Mutations in an antibody Fv against a TusA family sulfurtransferase

Target, a TusA family sulfurtransferase from Neokomagataea: MKENEIHTIDIRDKKCPMTTVYIRTKFDSIDAGDKLEIILKGHETRKNVQEMLRFIPCIVVKDFDVYMDDNSFSGLIEKE

Starting Fv: VH: QVQLVQSGAEVKKPGASVKVSCETSGYTSTNEYISWVRQAPGHGLEWMGWIDLNSGKTNYAQKLQGRVTMTTDTSTSTAYMELRSLRSDDTAVYYCARIDPDIAALAYWGQGTLVTVSS VL: DIQMTQSPSSVSASVGDRVTITCRASQGDSDDLAWFQHKPGKAPKLLIYAADELHSGVPSRFSGSGSGTDFTLTISSLQPEDFATYYCQQKYNGILTFGQGTRLEIK

Numbering is sequential along each chain, and binder residues are always marked VH or VL. The site combines helical target residues (His43, Glu44, Arg46 and Lys47), a loop carrying Val66, Asp69 and Asn71, and Phe73 on a strand. At the start, CDR-L1 and CDR-L2 face the helix, CDR-H3 reaches Arg46, Val66 and Phe73, and both chains gather around Asp69. All structures and outcomes are computed, with each mutation's effect inferred from a predicted interface rather than measured.

1. The first round puts tyrosine in place of VL Asp31, which rests against target Gly42 and His43 and hydrogen-bonds to Asn71 and the backbone of His43 and Glu44. Predicted binding is impaired, so the starting design remains the running best. The variant cannot be placed reliably, but a bulky ring probably cannot reproduce the bonds that a small carboxylate makes with the helix backbone.

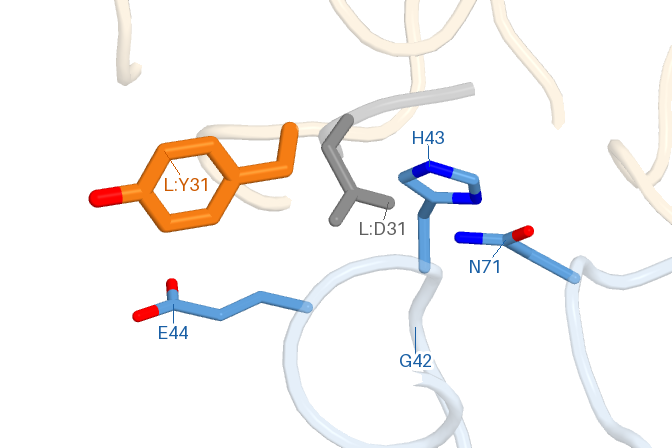
Tyrosine (orange) in place of VL Asp31 (gray), with target Gly42, His43, Glu44 and Asn71 in blue. The close-ups each come from a single predicted structure, whose polar contacts are dashed; the description keeps to bonds found in a majority of the models.

2. Asparagine goes in place of VH Tyr33, which lies against target Asp69. Set against the running best, the prediction is worse. The new contacts are uncertain, though asparagine may be too small to cover the loop as the ring does.

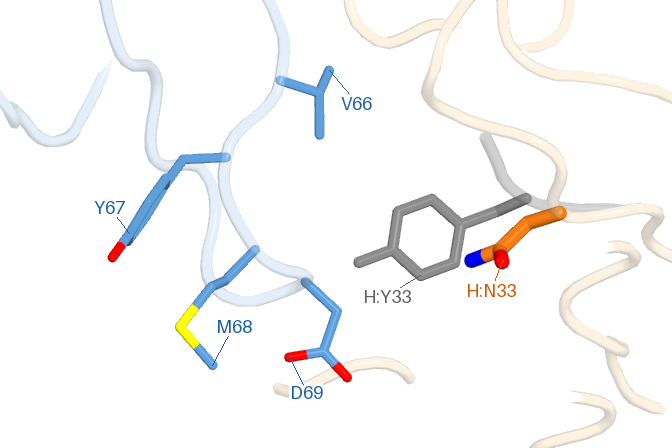
Asparagine in place of VH Tyr33, with target Val66, Tyr67, Met68 and Asp69.

3. Threonine goes in place of VL Asn93, which only grazes target Asp69. Judged against the running best, this confers diminished predicted binding. No dependable model of the complex emerges, and so faint an original contact does not explain the loss.

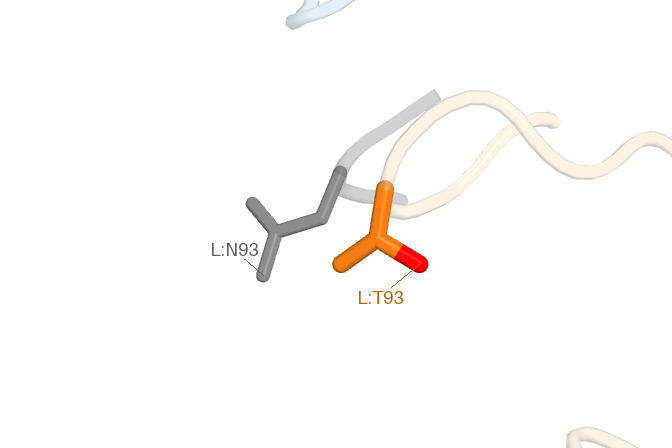
Threonine in place of VL Asn93, with no target residue near enough to draw.

4. This round combines proline in place of VH Tyr33 with isoleucine in place of VH Pro101. The tyrosine contacts target Asp69, while the original proline sits against Val66 and shares a backbone hydrogen bond with it. The binder is expected to hold the target less firmly. Its placement is unclear. Adding one proline and removing another could reshape both loops, but neither mutation can be singled out.

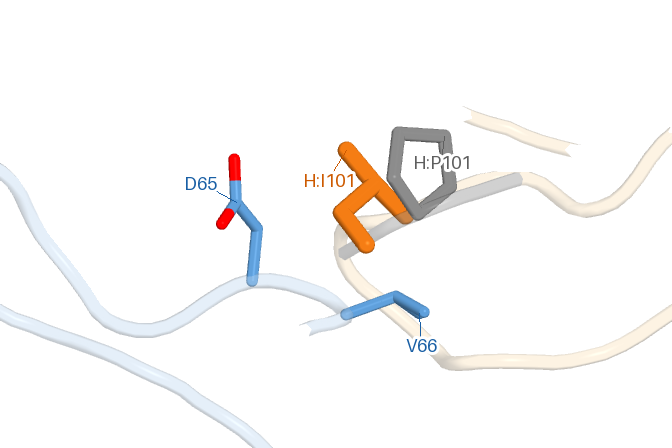
Isoleucine in place of VH Pro101, laid onto the earlier design's pose, with target Asp65 and Val66.

5. The binder takes isoleucine in place of VH Asn31, which brushes target Val66 and Tyr67, and histidine in place of VL Asp32, which hydrogen-bonds to His43 and nestles against it and Asn71. The computed effect is weaker binding. The geometry is unresolved, although losing the carboxylate beside target His43 is a plausible contributor.

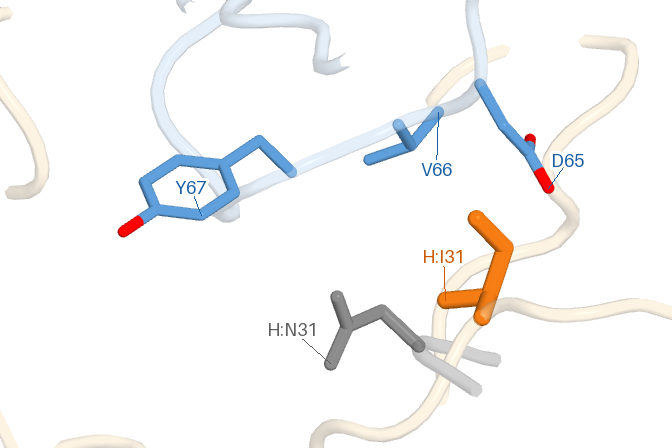
Isoleucine in place of VH Asn31, with target Asp65, Val66 and Tyr67.

6. Glutamine goes in place of VL Asp29, which has no lasting target contact, and aspartate in place of VL Glu53, which forms a salt bridge with target Lys47. The pair is predicted to do worse than the running best. A shorter acid might not reach the lysine, but without a reliable structure or separate tests this is conjecture.

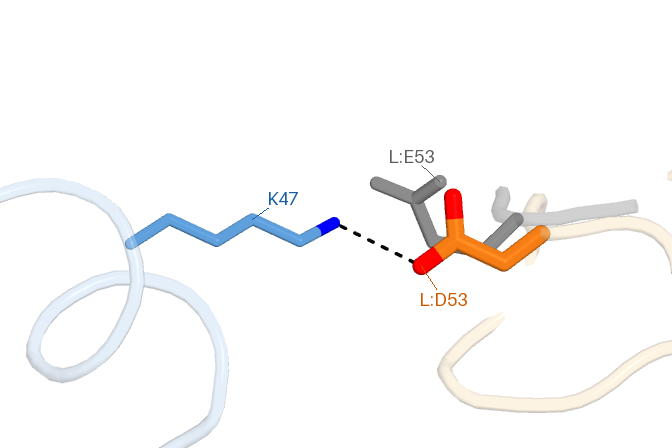
Aspartate in place of VL Glu53, with target Lys47.

7. Histidine goes in place of VH Ser29, which skims target Asp65, and asparagine in place of VL Asp32, the partner of His43 and Asn71. Together they diminish modelled binding relative to the running best. The new contacts cannot be read with confidence. Asparagine keeps aspartate's size, so the lost charge may matter, though the histidine could equally be responsible.

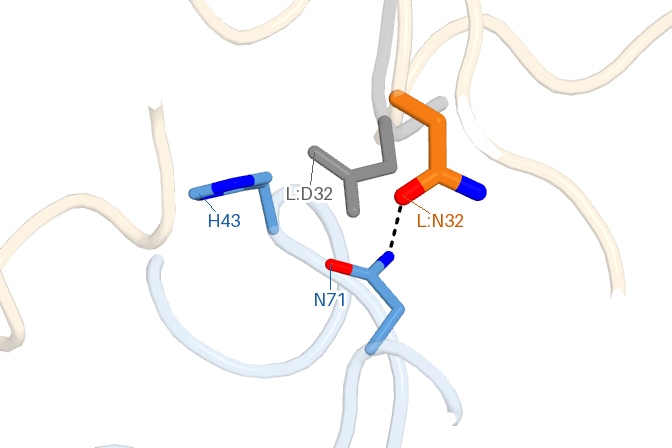
Asparagine in place of VL Asp32, with target His43 and Asn71.

8. Tryptophan goes in place of VH Asn59, which makes no consistent contact with the target. The binder's predicted hold is less firm. No trustworthy arrangement is found, and the contacts offer no explanation.

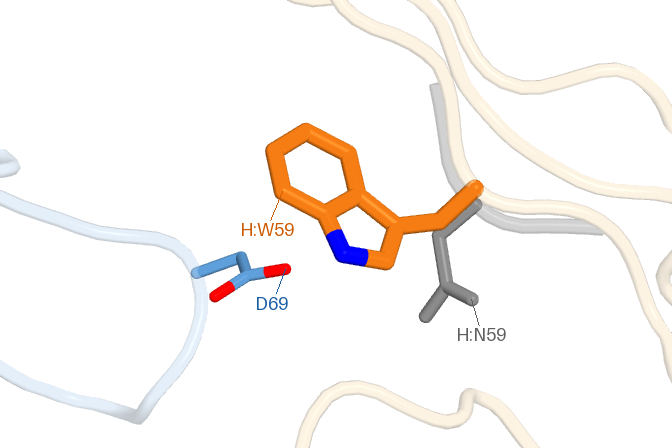
Tryptophan in place of VH Asn59, laid onto the earlier design's pose, with target Asp69.

9. The binder takes glycine in place of VH Ala104, which leans on target Phe73. There is no net effect on predicted binding, and the mutation is not kept. Glycine makes only a glancing contact with target Val66, which suggests that the methyl group against Phe73 contributes little.

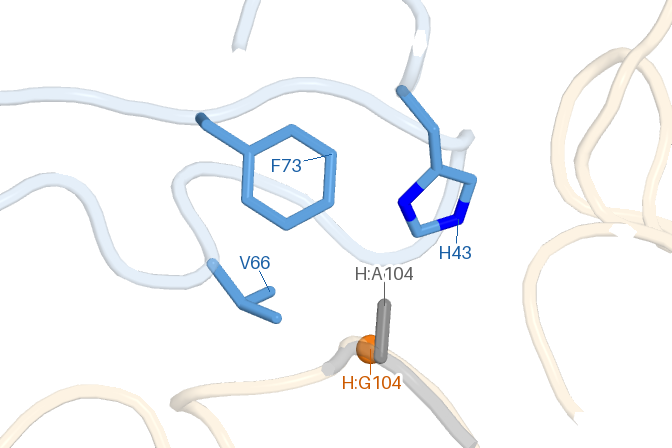
Glycine in place of VH Ala104, with target His43, Val66 and Phe73.

10. Asparagine goes in place of VH Ser29, at the fringe of target Asp65, and leucine in place of VL Asp31, which bonds to the helix backbone and Asn71. Compared with the running best, the computed result is worse. The fit is uncertain, but leucine's side chain cannot form hydrogen bonds, which may account for some of the loss.

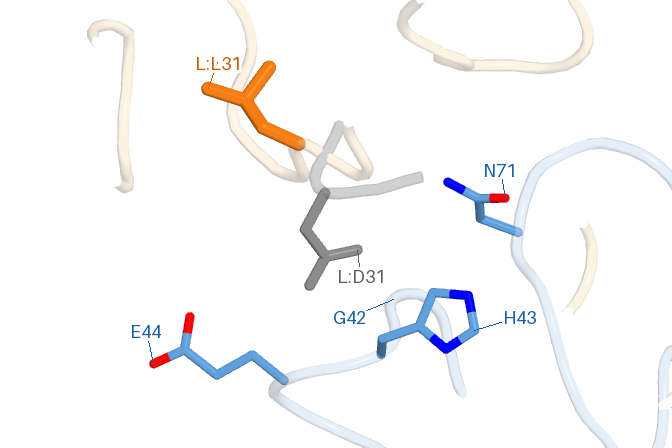
Leucine in place of VL Asp31, with target Gly42, His43, Glu44 and Asn71.

11. Asparagine again goes in place of VL Asp32, beside target His43 and Asn71, now with arginine in place of VL Ile95, which has no stable target contact. Predicted binding falls below that of the running best, and the complex is poorly defined. Suspicion falls on the mutation shared with round 7, although neither round isolates it.

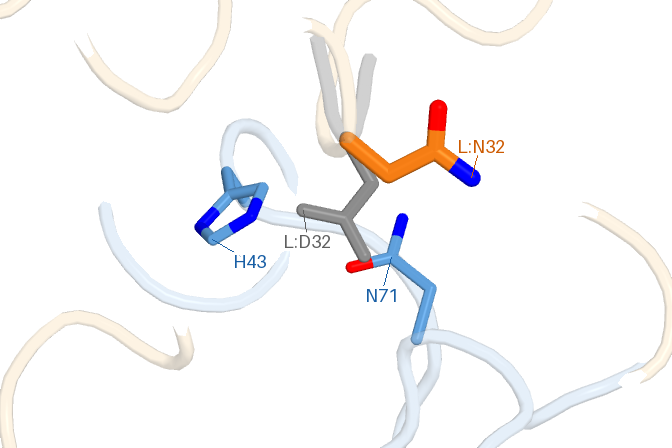
Asparagine in place of VL Asp32, laid onto the earlier design's pose, with target His43 and Asn71.

12. This round puts asparagine in place of VH Trp50, which flanks target Asp69, and valine in place of VH Ala104, next to Phe73. The binder is predicted to hold the target less firmly. With no settled structure to inspect, lost aromatic packing and crowding by valine both remain possible causes.

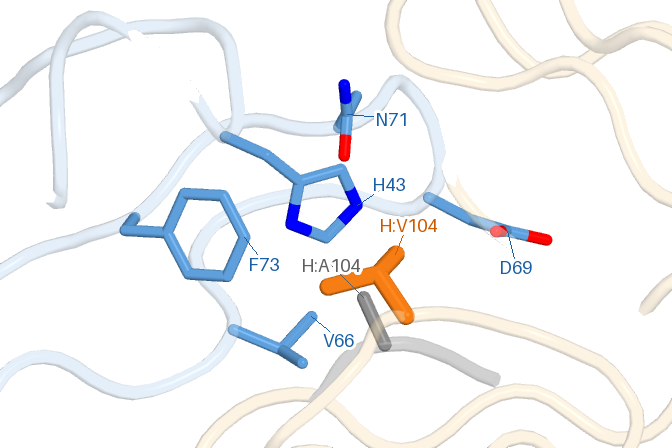
Valine in place of VH Ala104, with target His43, Val66, Asp69, Asn71 and Phe73.

13. The binder takes aspartate in place of VH Ile103, which lightly touches target His43 and Arg46. Modelled binding is impaired. The variant has no clear placement, so there is no evidence of a salt bridge to the arginine. Partly burying a charge here may cost more than it returns.

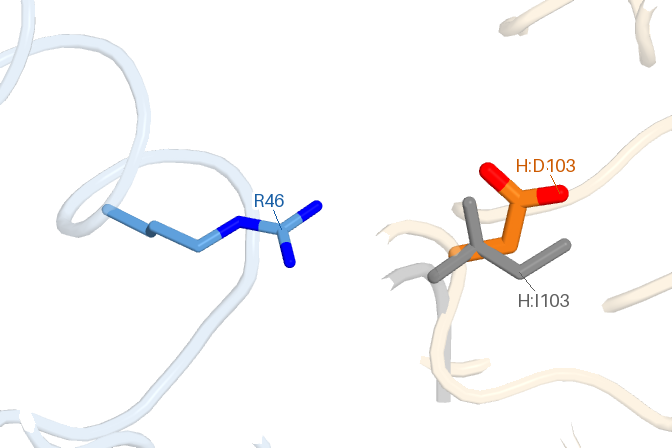
Aspartate in place of VH Ile103, with target Arg46.

14. Arginine goes in place of VH Asn31, which just reaches target Val66 and Tyr67. The prediction is better, and this variant becomes the running best. Arginine lies against target Tyr67 and hydrogen-bonds to it, despite nearing the like charge of Lys62. Elsewhere, VH Tyr33 gains a hydrogen bond to the backbone of target Met68, VH Ile99 meets that methionine, and VH Lys57 meets Asp69. The long polar side chain seems to help seat VH along the loop.

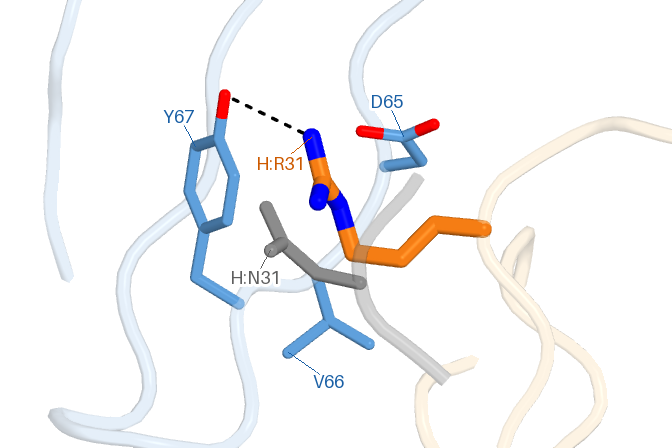
Arginine in place of VH Asn31, with target Asp65, Val66 and Tyr67.

15. Serine goes in place of VL Asp31, which bonds to the backbone of target His43 and Glu44, and histidine in place of VL Gly94, which now shares a backbone hydrogen bond with Met68. Judged against the running best, predicted binding is greatly diminished. The new contacts are unknown. Serine may be too short to serve the helix, and histidine may disturb a backbone shape that glycine allows.

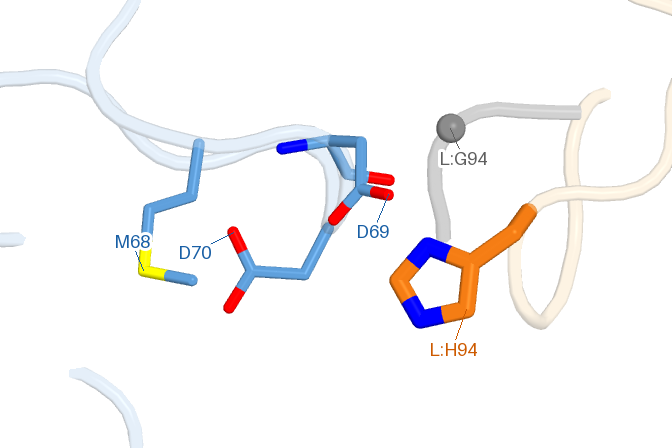
Histidine in place of VL Gly94, with target Met68, Asp69 and Asp70.

16. Threonine goes in place of VH Asp102, whose backbone hydrogen-bonds to target Arg46, and glycine in place of VL Ala50, which abuts His43. The binder is predicted to hold the target more firmly, and both mutations join the running best. Threonine only grazes target Arg46, Phe64, Asp65 and Phe73, and glycine scarcely meets His43. However, VL Asp31 regains its hydrogen bond to target Asn71, VL Asp32 settles against that asparagine, and VL Asp52 forms a salt bridge with Lys47. VH Arg31 is no longer near target Lys62 or packed against Tyr67, and VH Tyr33 loses its bond to Met68. The benefit may come from a reseating that favors VL, with neither mutation's share known.

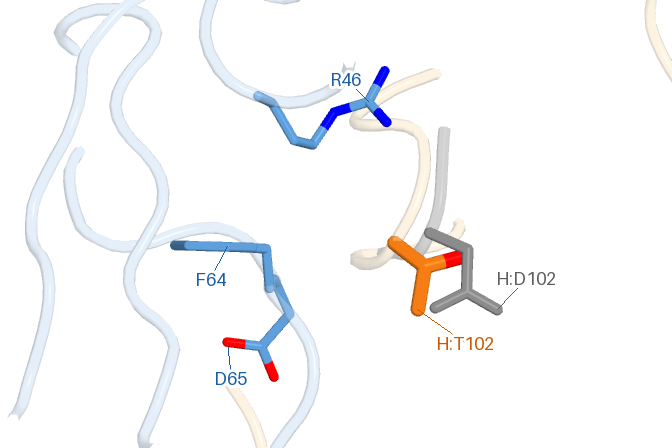
Threonine in place of VH Asp102, with target Arg46, Phe64 and Asp65.

17. The binder takes serine in place of VL Asp31, bonded to the target's helix backbone and Asn71, and glutamate in place of VL Gly50, in slight contact with His43. A large impairment of predicted binding follows, and neither mutation is kept. No reliable complex is obtained. Serine features in both steep losses, which points to the missing aspartate, though glutamate could also crowd target His43.

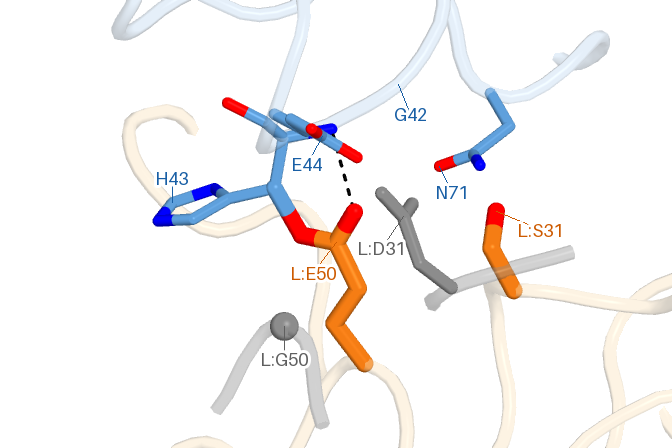
Serine in place of VL Asp31 and glutamate in place of VL Gly50, with target Gly42, His43, Glu44 and Asn71.

18. Tyrosine goes in place of VH Thr102, which skims target Arg46, Phe64, Asp65 and Phe73, and leucine in place of VH Ile103, which brushes His43. Against the running best, the prediction is better, and both are kept. Tyrosine lies against target Asp63 and Phe64 and restores the backbone hydrogen bond to Arg46. Leucine still only brushes His43, and VL Glu53 loses a salt bridge it had formed with target Arg46. The ring's added packing is the likelier cause, but the mutations are not tested apart.

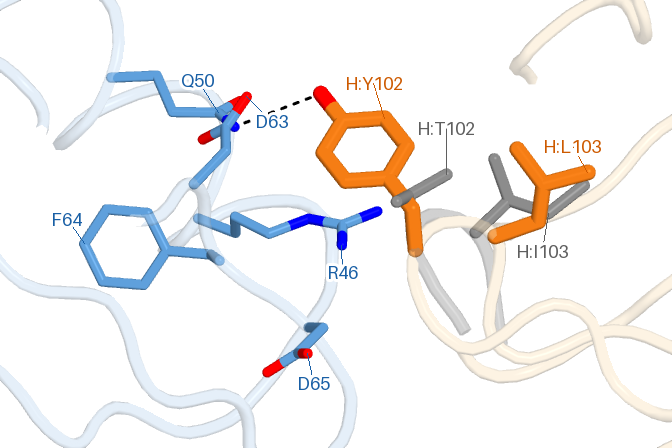
Tyrosine in place of VH Thr102 and leucine in place of VH Ile103, with target Arg46, Gln50, Asp63, Phe64 and Asp65.

The overall best is the round 18 design, carrying VH Arg31, VH Tyr102, VH Leu103 and VL Gly50. It is predicted to bind far better than the start, with moderate confidence in the modelled interface.

Final Fv: VH: QVQLVQSGAEVKKPGASVKVSCETSGYTSTREYISWVRQAPGHGLEWMGWIDLNSGKTNYAQKLQGRVTMTTDTSTSTAYMELRSLRSDDTAVYYCARIDPYLAALAYWGQGTLVTVSS VL: DIQMTQSPSSVSASVGDRVTITCRASQGDSDDLAWFQHKPGKAPKLLIYGADELHSGVPSRFSGSGSGTDFTLTISSLQPEDFATYYCQQKYNGILTFGQGTRLEIK

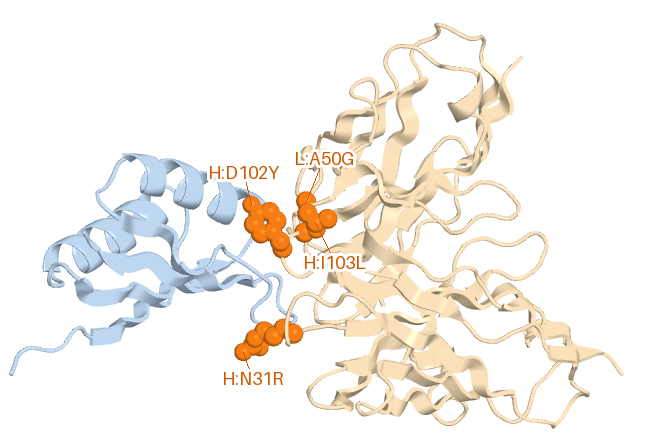
The whole final complex, with the target pale blue, the binder pale orange and the side chains that differ from the start as orange spheres.

The predictions favor acidic VL side chains facing the target's helix. The strongest case is VL Asp31, which bonds to the backbone of target His43 and Glu44 and to Asn71. Every variant replacing it fares worse, though only tyrosine is tested alone. VL Asp32 at target His43 also appears worth keeping, on evidence from paired mutations, while VL Asp52 and VL Glu53 meet Lys47.

Along the target's loop, the predictions favor a long hydrogen-bonding side chain, VH Arg31, at Tyr67 and probably an aromatic one, VH Tyr102, over Asp63 and Phe64. They also favor keeping the ring of VH Tyr33 and, less certainly, VH Trp50 and the backbone bonds of VH Pro101 and VL Gly94. Small residues suit VH position 104 and apparently VL position 50. Besides disturbing these features, the changes to avoid are aspartate in place of VH Ile103, tryptophan in place of VH Asn59 and threonine in place of VL Asn93, each of which weakens predicted binding from a position with little direct contact.